Client: The target is the ribonuclease P protein component from a Flavobacteriales bacterium: MYKFPKKHRLCSQSDIERLFDENNYFIYENIKVYWNLVFSEENSIKVLFAVPKKIIPKAVHRNKIKRLTRESFRKNKKILKNKNKLHLGVIYLSPEIPNFNSLEEKIKVILQRINNRL

The starting nanobody, numbered sequentially along its chain, is: QVQLQESGGGLVQAGGSLTLSCAVSGLIEYISKMGWFRQAPGKEREFVAAINWSGGSTYYTDSVKGRFTISRDNAKNTVFLQMNSLKPEDTAVYYCAADVFHTSVKFTRVKYADYWGQGTQVTVSS

Consultant: Every structure and binding effect I describe is computed rather than measured.

Client: Does Y30I bring about stronger binding than the starting design has?

Consultant: Yes, stronger binding is predicted, so this becomes the working design. In CDR1, the binder's Y30 rests against target I27 and hydrogen bonds to target N30. Isoleucine gives up the bond but keeps the packing, while binder Q1 gains contact with target E29. A compact hydrophobic side chain seems sufficient beside I27.

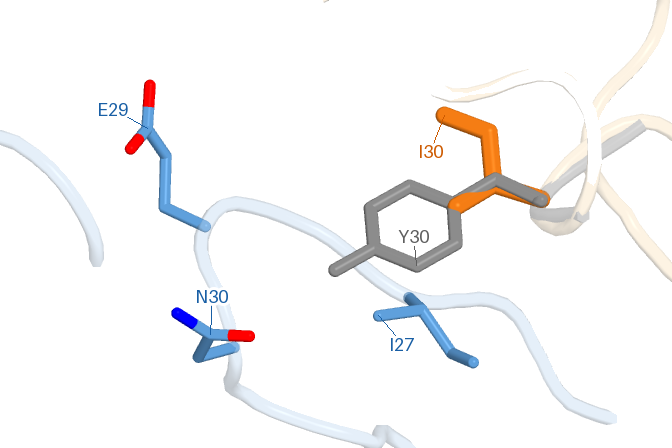
Y30I near target I27, E29 and N30, with the old side chain gray, the new one orange and target residues blue. Here and below, any dashes link polar atoms that lie close in one sampled model; the discussion ignores those that don't recur across predictions.

Client: Does F101I make the binder stickier?

Consultant: No, it is predicted to be much less sticky. F101, in CDR3, nestles against the target's strand residues F26 and W35 and helix residues R113 and R117. With isoleucine, no reliable binding arrangement emerges. A smaller, branched side chain probably cannot replace a flat ring among those aromatics and arginines.

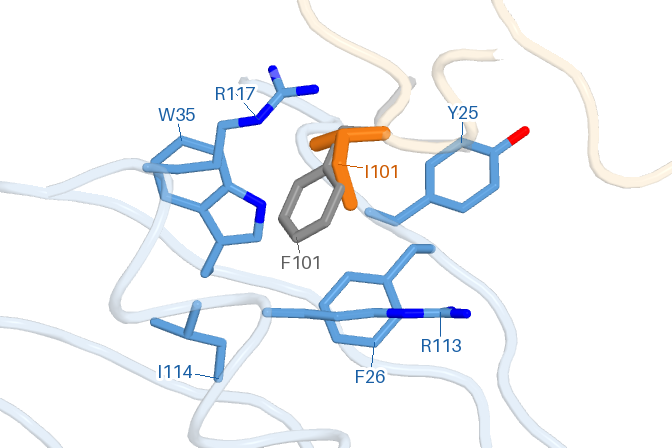
F101I among target F26, W35, R113 and R117.

Client: Would V100Y/T103L/Y112Q hurt the binder's grip?

Consultant: Yes, the predicted grip weakens greatly. Of these CDR3 residues, V100 grazes target Y25, F26 and R113, T103 packs against target N24, and Y112 lies along target R117, bonding to it through the backbone. The variant has no dependable placement, and I cannot single out one mutation as the cause.

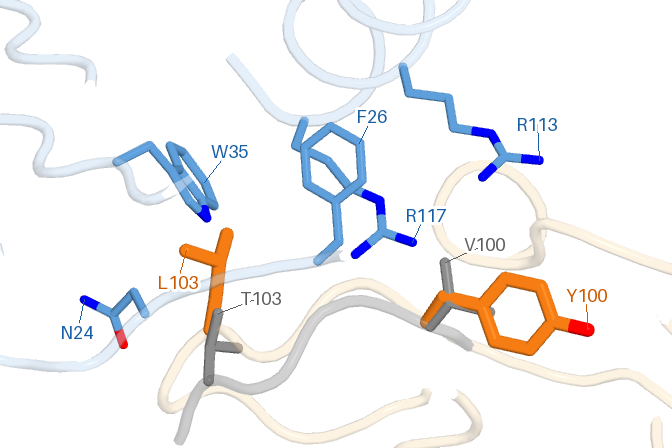
V100Y and T103L, laid onto the earlier pose, near target N24, F26 and W35.

Client: What's the binding verdict on D99E?

Consultant: Unfavorable: weaker predicted binding. The binder's D99, in CDR3, forms a salt bridge with target R117. Glutamate keeps the charge but reaches farther, and the modelled complex becomes uncertain. That suggests the acid's exact position matters.

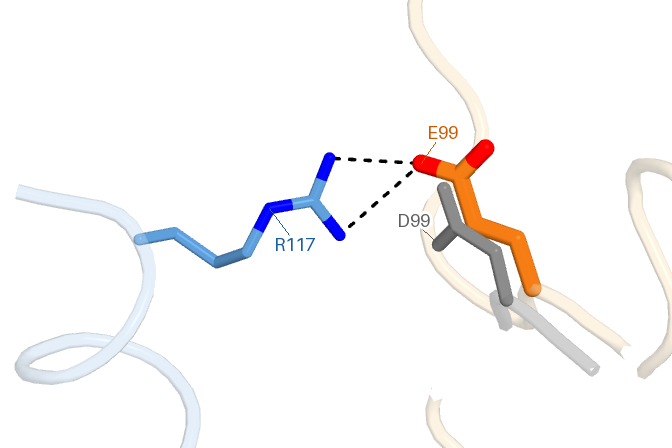
D99E beside target R117.

Client: Could you say whether D114N is a favorable change?

Consultant: Yes, it is predicted to be favorable, and it joins Y30I in the working design. The binder's D114, also in CDR3, makes salt bridges with target R113 and R117. Neutral asparagine only brushes R113, but binder K111 gains a backbone hydrogen bond to target N116. Burying a charge costs favorable interactions with water, so those bridges may be worth less than they appear.

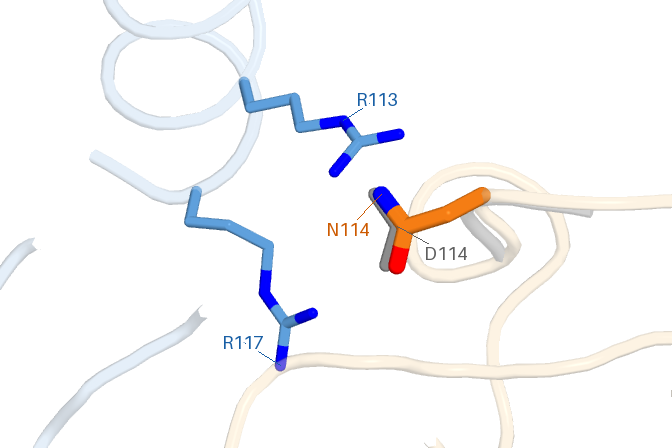
D114N beside target R113 and R117.

Client: Categorize V100W/F101Q/H102D: affinity-enhancing, reducing or neutral?

Consultant: Strongly affinity-reducing, by prediction. This enlarges the binder's lightly touching V100, swaps the F101 ring for a polar amide, and replaces H102, which packs against target Y25 and pairs with it backbone to backbone. No trustworthy complex results. Losing F101 could be enough, but the mutations are not separated here.

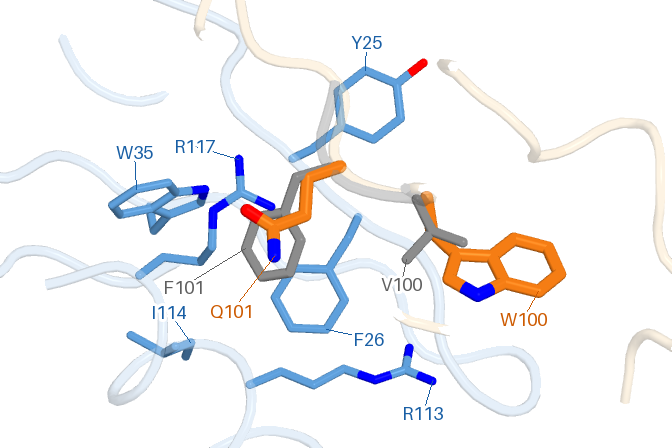
F101Q and V100W, laid onto the earlier pose, near target Y25, F26, W35 and R113.

Client: Does Y115F give stronger binding than the working design?

Consultant: No, predicted binding weakens. The binder's Y115, at the end of CDR3, hydrogen bonds to target R113. Phenylalanine lacks the hydroxyl and hardly reaches that arginine, and binder K111 also loses its hydrogen bonds to target N116. The hydroxyl may help seat this whole stretch against the helix.

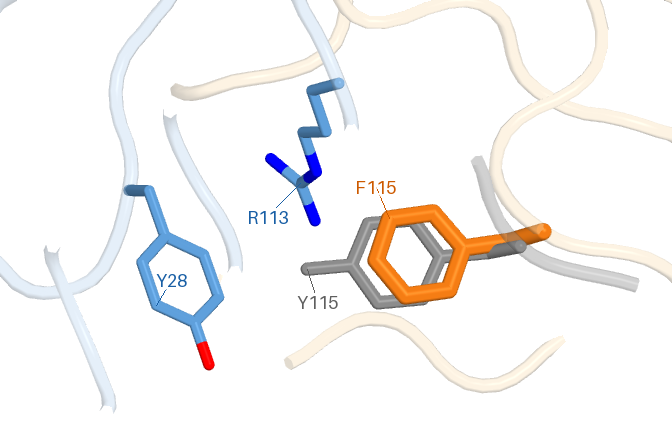
Y115F near target Y28 and R113.

Client: Is the binder stickier with F101S?

Consultant: No, far less sticky in the prediction. Tiny, polar serine offers little to replace the ring's packing against target F26, W35, R113 and R117, and the binder finds no convincing position. As with isoleucine, the missing aromatic surface is the likely reason.

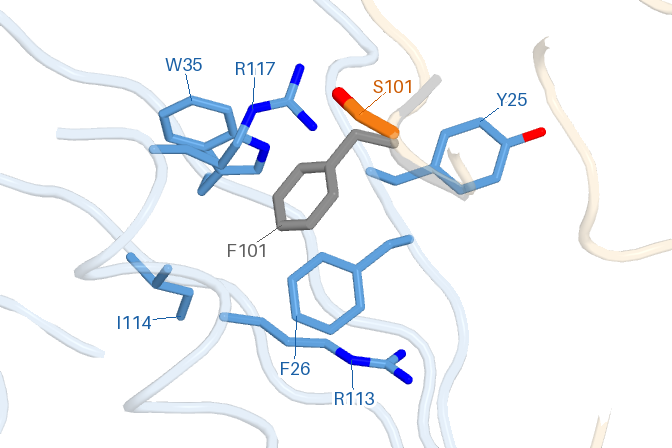
F101S, laid onto the earlier pose, among target F26, W35, R113 and R117.

Client: Would Y115D hurt the grip?

Consultant: Yes, it is expected to weaken it severely. An acid might seem a natural partner for target R113, but the tyrosine's hydrogen bond gives way to an unresolved binding mode. Aspartate is much shorter and probably cannot put an oxygen where the hydroxyl sits.

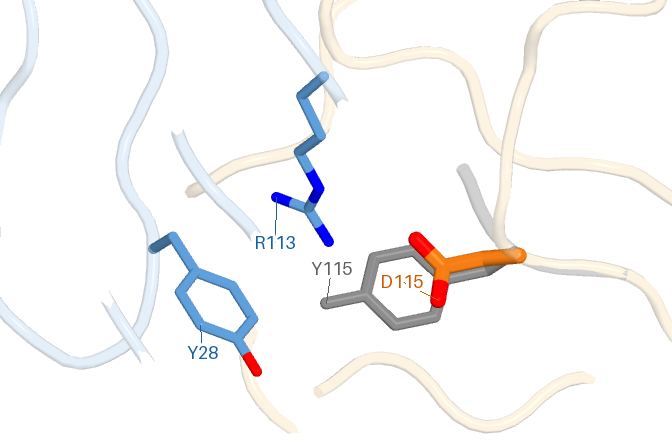
Y115D, laid onto the earlier pose, near target Y28 and R113.

Client: What's the verdict on H102V/T103F/Y112W?

Consultant: Unfavorable: much weaker computed binding. In the working design, H102 pairs with target Y25, T103 sits against target N24 and W35, and Y112 leans on target R117. The variant cannot be placed with confidence. The larger rings may crowd the interface, or valine may suit Y25 poorly.

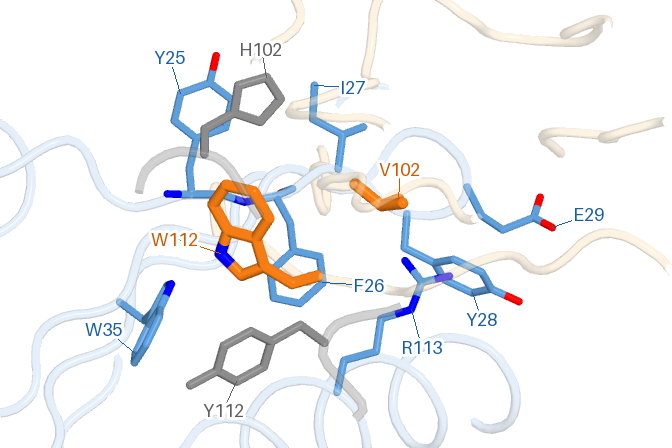
Y112W and H102V, laid onto the earlier pose, with target Y25, F26, W35 and R113.

Client: Is V100I a favorable change?

Consultant: No, it is predicted to be very unfavorable. Valine only skims target Y25, F26 and R113, whereas isoleucine packs against F26. That looks like a gain, so the contacts do not explain the result. Possibly the extra bulk disturbs the neighboring binder residues D99 and F101.

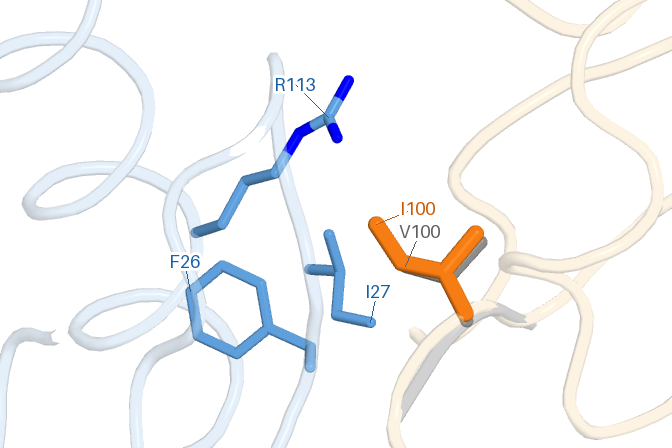
V100I near target F26, I27 and R113.

Client: How would you categorize I30V/D99Y/Y112I?

Consultant: As sharply affinity-reducing in the predictions. It shortens the side chain touching target I27 and removes both the acid and the tyrosine that engage target R117. No credible arrangement remains. Losing those R117 partners is a plausible cause, though no mutation is isolated.

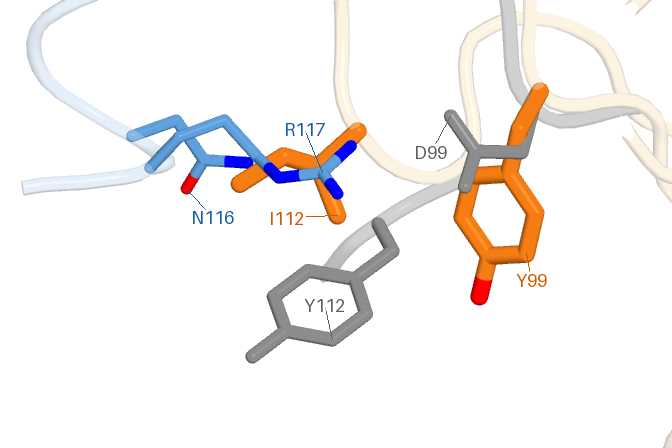
Y112I and D99Y, laid onto the earlier pose, near target N116 and R117.

Client: Does Y115E strengthen binding over the working design?

Consultant: No, predicted binding falls steeply. Glutamate is longer than aspartate, yet it too leaves the complex ill-defined, with no assured replacement for the bond to target R113. Together with Y115F and Y115D, this suggests the position needs both ring and hydroxyl.

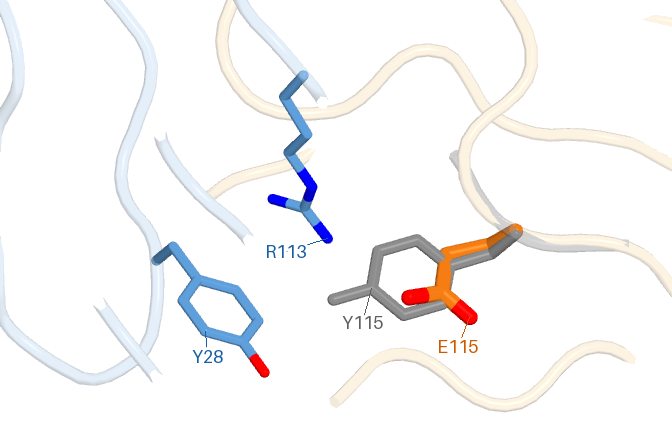
Y115E, laid onto the earlier pose, near target Y28 and R113.

Client: Does V100L/K111I/N114W make it stickier?

Consultant: No, much less sticky, as modelled. Binder K111 packs against target N116 and hydrogen bonds with it, while V100 and N114 touch the target only lightly. With all three replaced by hydrophobic residues, the binder's position is unclear. Added bulk at 100 or 114 may be poorly tolerated, but the blame cannot be divided.

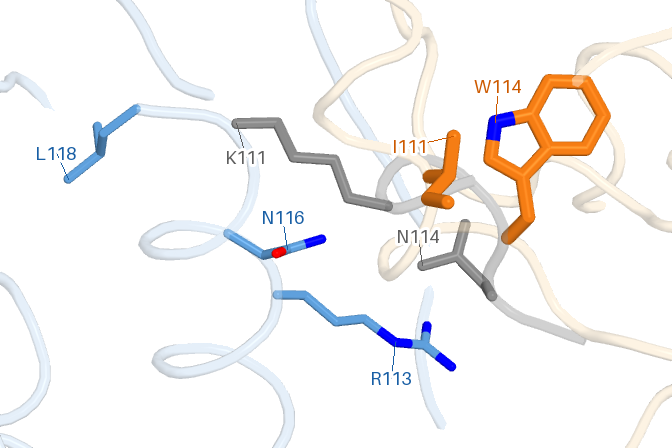
K111I and N114W, laid onto the earlier pose, near target R113, N116 and L118.

Client: Would D99S hurt the grip?

Consultant: Yes, a large loss is predicted. Serine can hydrogen bond but has no charge to sustain the salt bridge with target R117, and no stable placement is found. Unlike the acid at binder position 114, this one appears necessary.

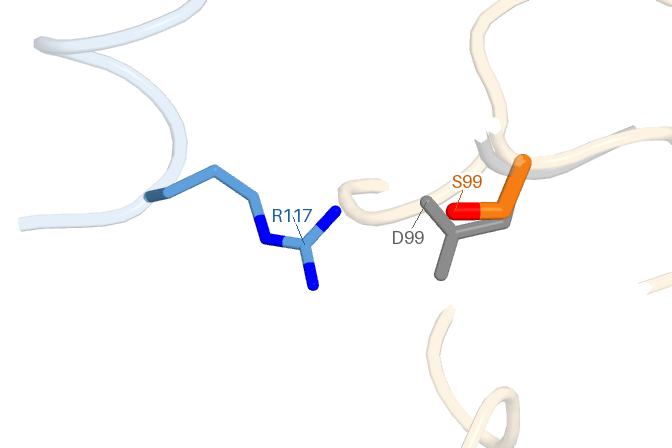
D99S, laid onto the earlier pose, beside target R117.

Client: What's the verdict on D99T?

Consultant: Unfavorable: far weaker expected binding. Threonine likewise forfeits the salt bridge to target R117 and leaves the arrangement in doubt. Since glutamate costs less than either neutral residue, I infer that charge matters most and aspartate's length fits best.

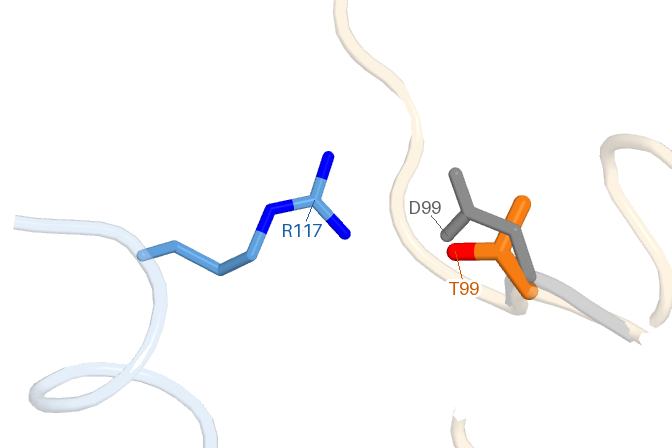
D99T, laid onto the earlier pose, beside target R117.

Client: Could you say whether H102Y is favorable?

Consultant: No, it is computed to be strongly unfavorable. Tyrosine keeps both the backbone pairing and the packing with target Y25. Binder T103 gains a hydrogen bond to target N24, while binder K111 loses one to the backbone of target N116. These small shifts do not account for so large a drop.

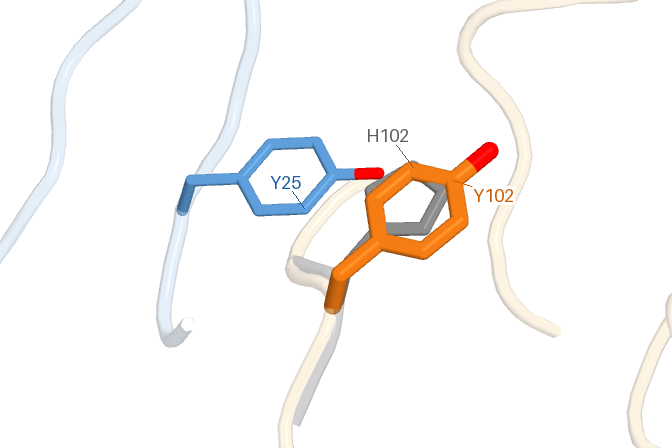
H102Y against target Y25.

Client: Which category does M34V/K106P/K111H fall into?

Consultant: Affinity-enhancing, by prediction, so all three enter the working design. Binder positions 34, in CDR1, and 106, in CDR3, make no lasting target contact before or after. H111 keeps the backbone hydrogen bond to target N116 but loses lysine's other contacts there. Proline might stiffen the loop, and removing lysines might ease repulsion from this positively charged target, but no single mutation can take the credit.

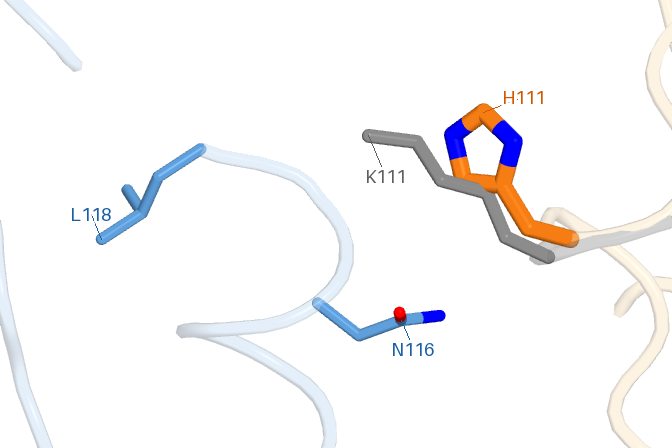
K111H near target N116 and L118.

Client: Which design is best overall?

Consultant: The one carrying Y30I/M34V/K106P/K111H/D114N, which has a confidently modelled interface and is predicted to bind much better than the starting design: QVQLQESGGGLVQAGGSLTLSCAVSGLIEIISKVGWFRQAPGKEREFVAAINWSGGSTYYTDSVKGRFTISRDNAKNTVFLQMNSLKPEDTAVYYCAADVFHTSVPFTRVHYANYWGQGTQVTVSS

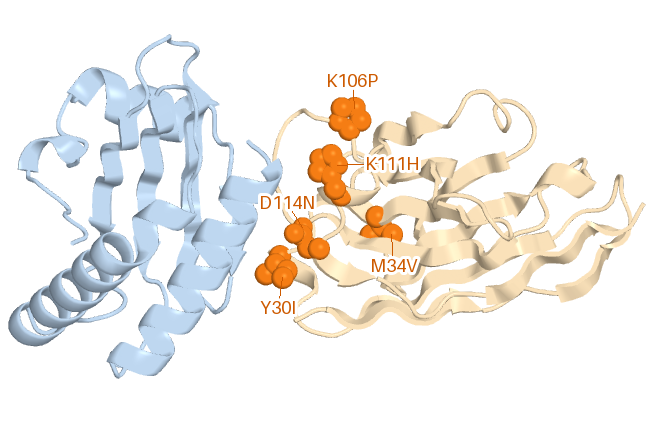
The final complex, with the target pale blue, the binder pale orange and side chains that differ from the start as orange spheres.

Client: What does this target want from a binder?

Consultant: The predictions favor a CDR3 that spans the target's strands and adjacent helix. Binder F101 supplies an aromatic ring among target F26, W35, R113 and R117. Binder D99 offers a short acid to target R117, and Y115 holds a hydroxyl out to target R113. At binder position 102, histidine is preferred to tyrosine for pairing with target Y25.

Around that core, the predictions favor hydrophobic I30 against target I27, neutral asparagine over aspartate at binder position 114, and a backbone hydrogen bond from position 111 to target N116. Binder T103 and Y112 pack against target N24/W35 and R117 respectively, though they change only in combined variants, so their individual needs remain uncertain.

The changes to avoid are removing the ring at binder position 101, lengthening or neutralizing D99, enlarging V100, and replacing Y115 with phenylalanine or an acid. Although the target's helix presents arginines, the predictions reward a well-placed acid rather than simply more of them.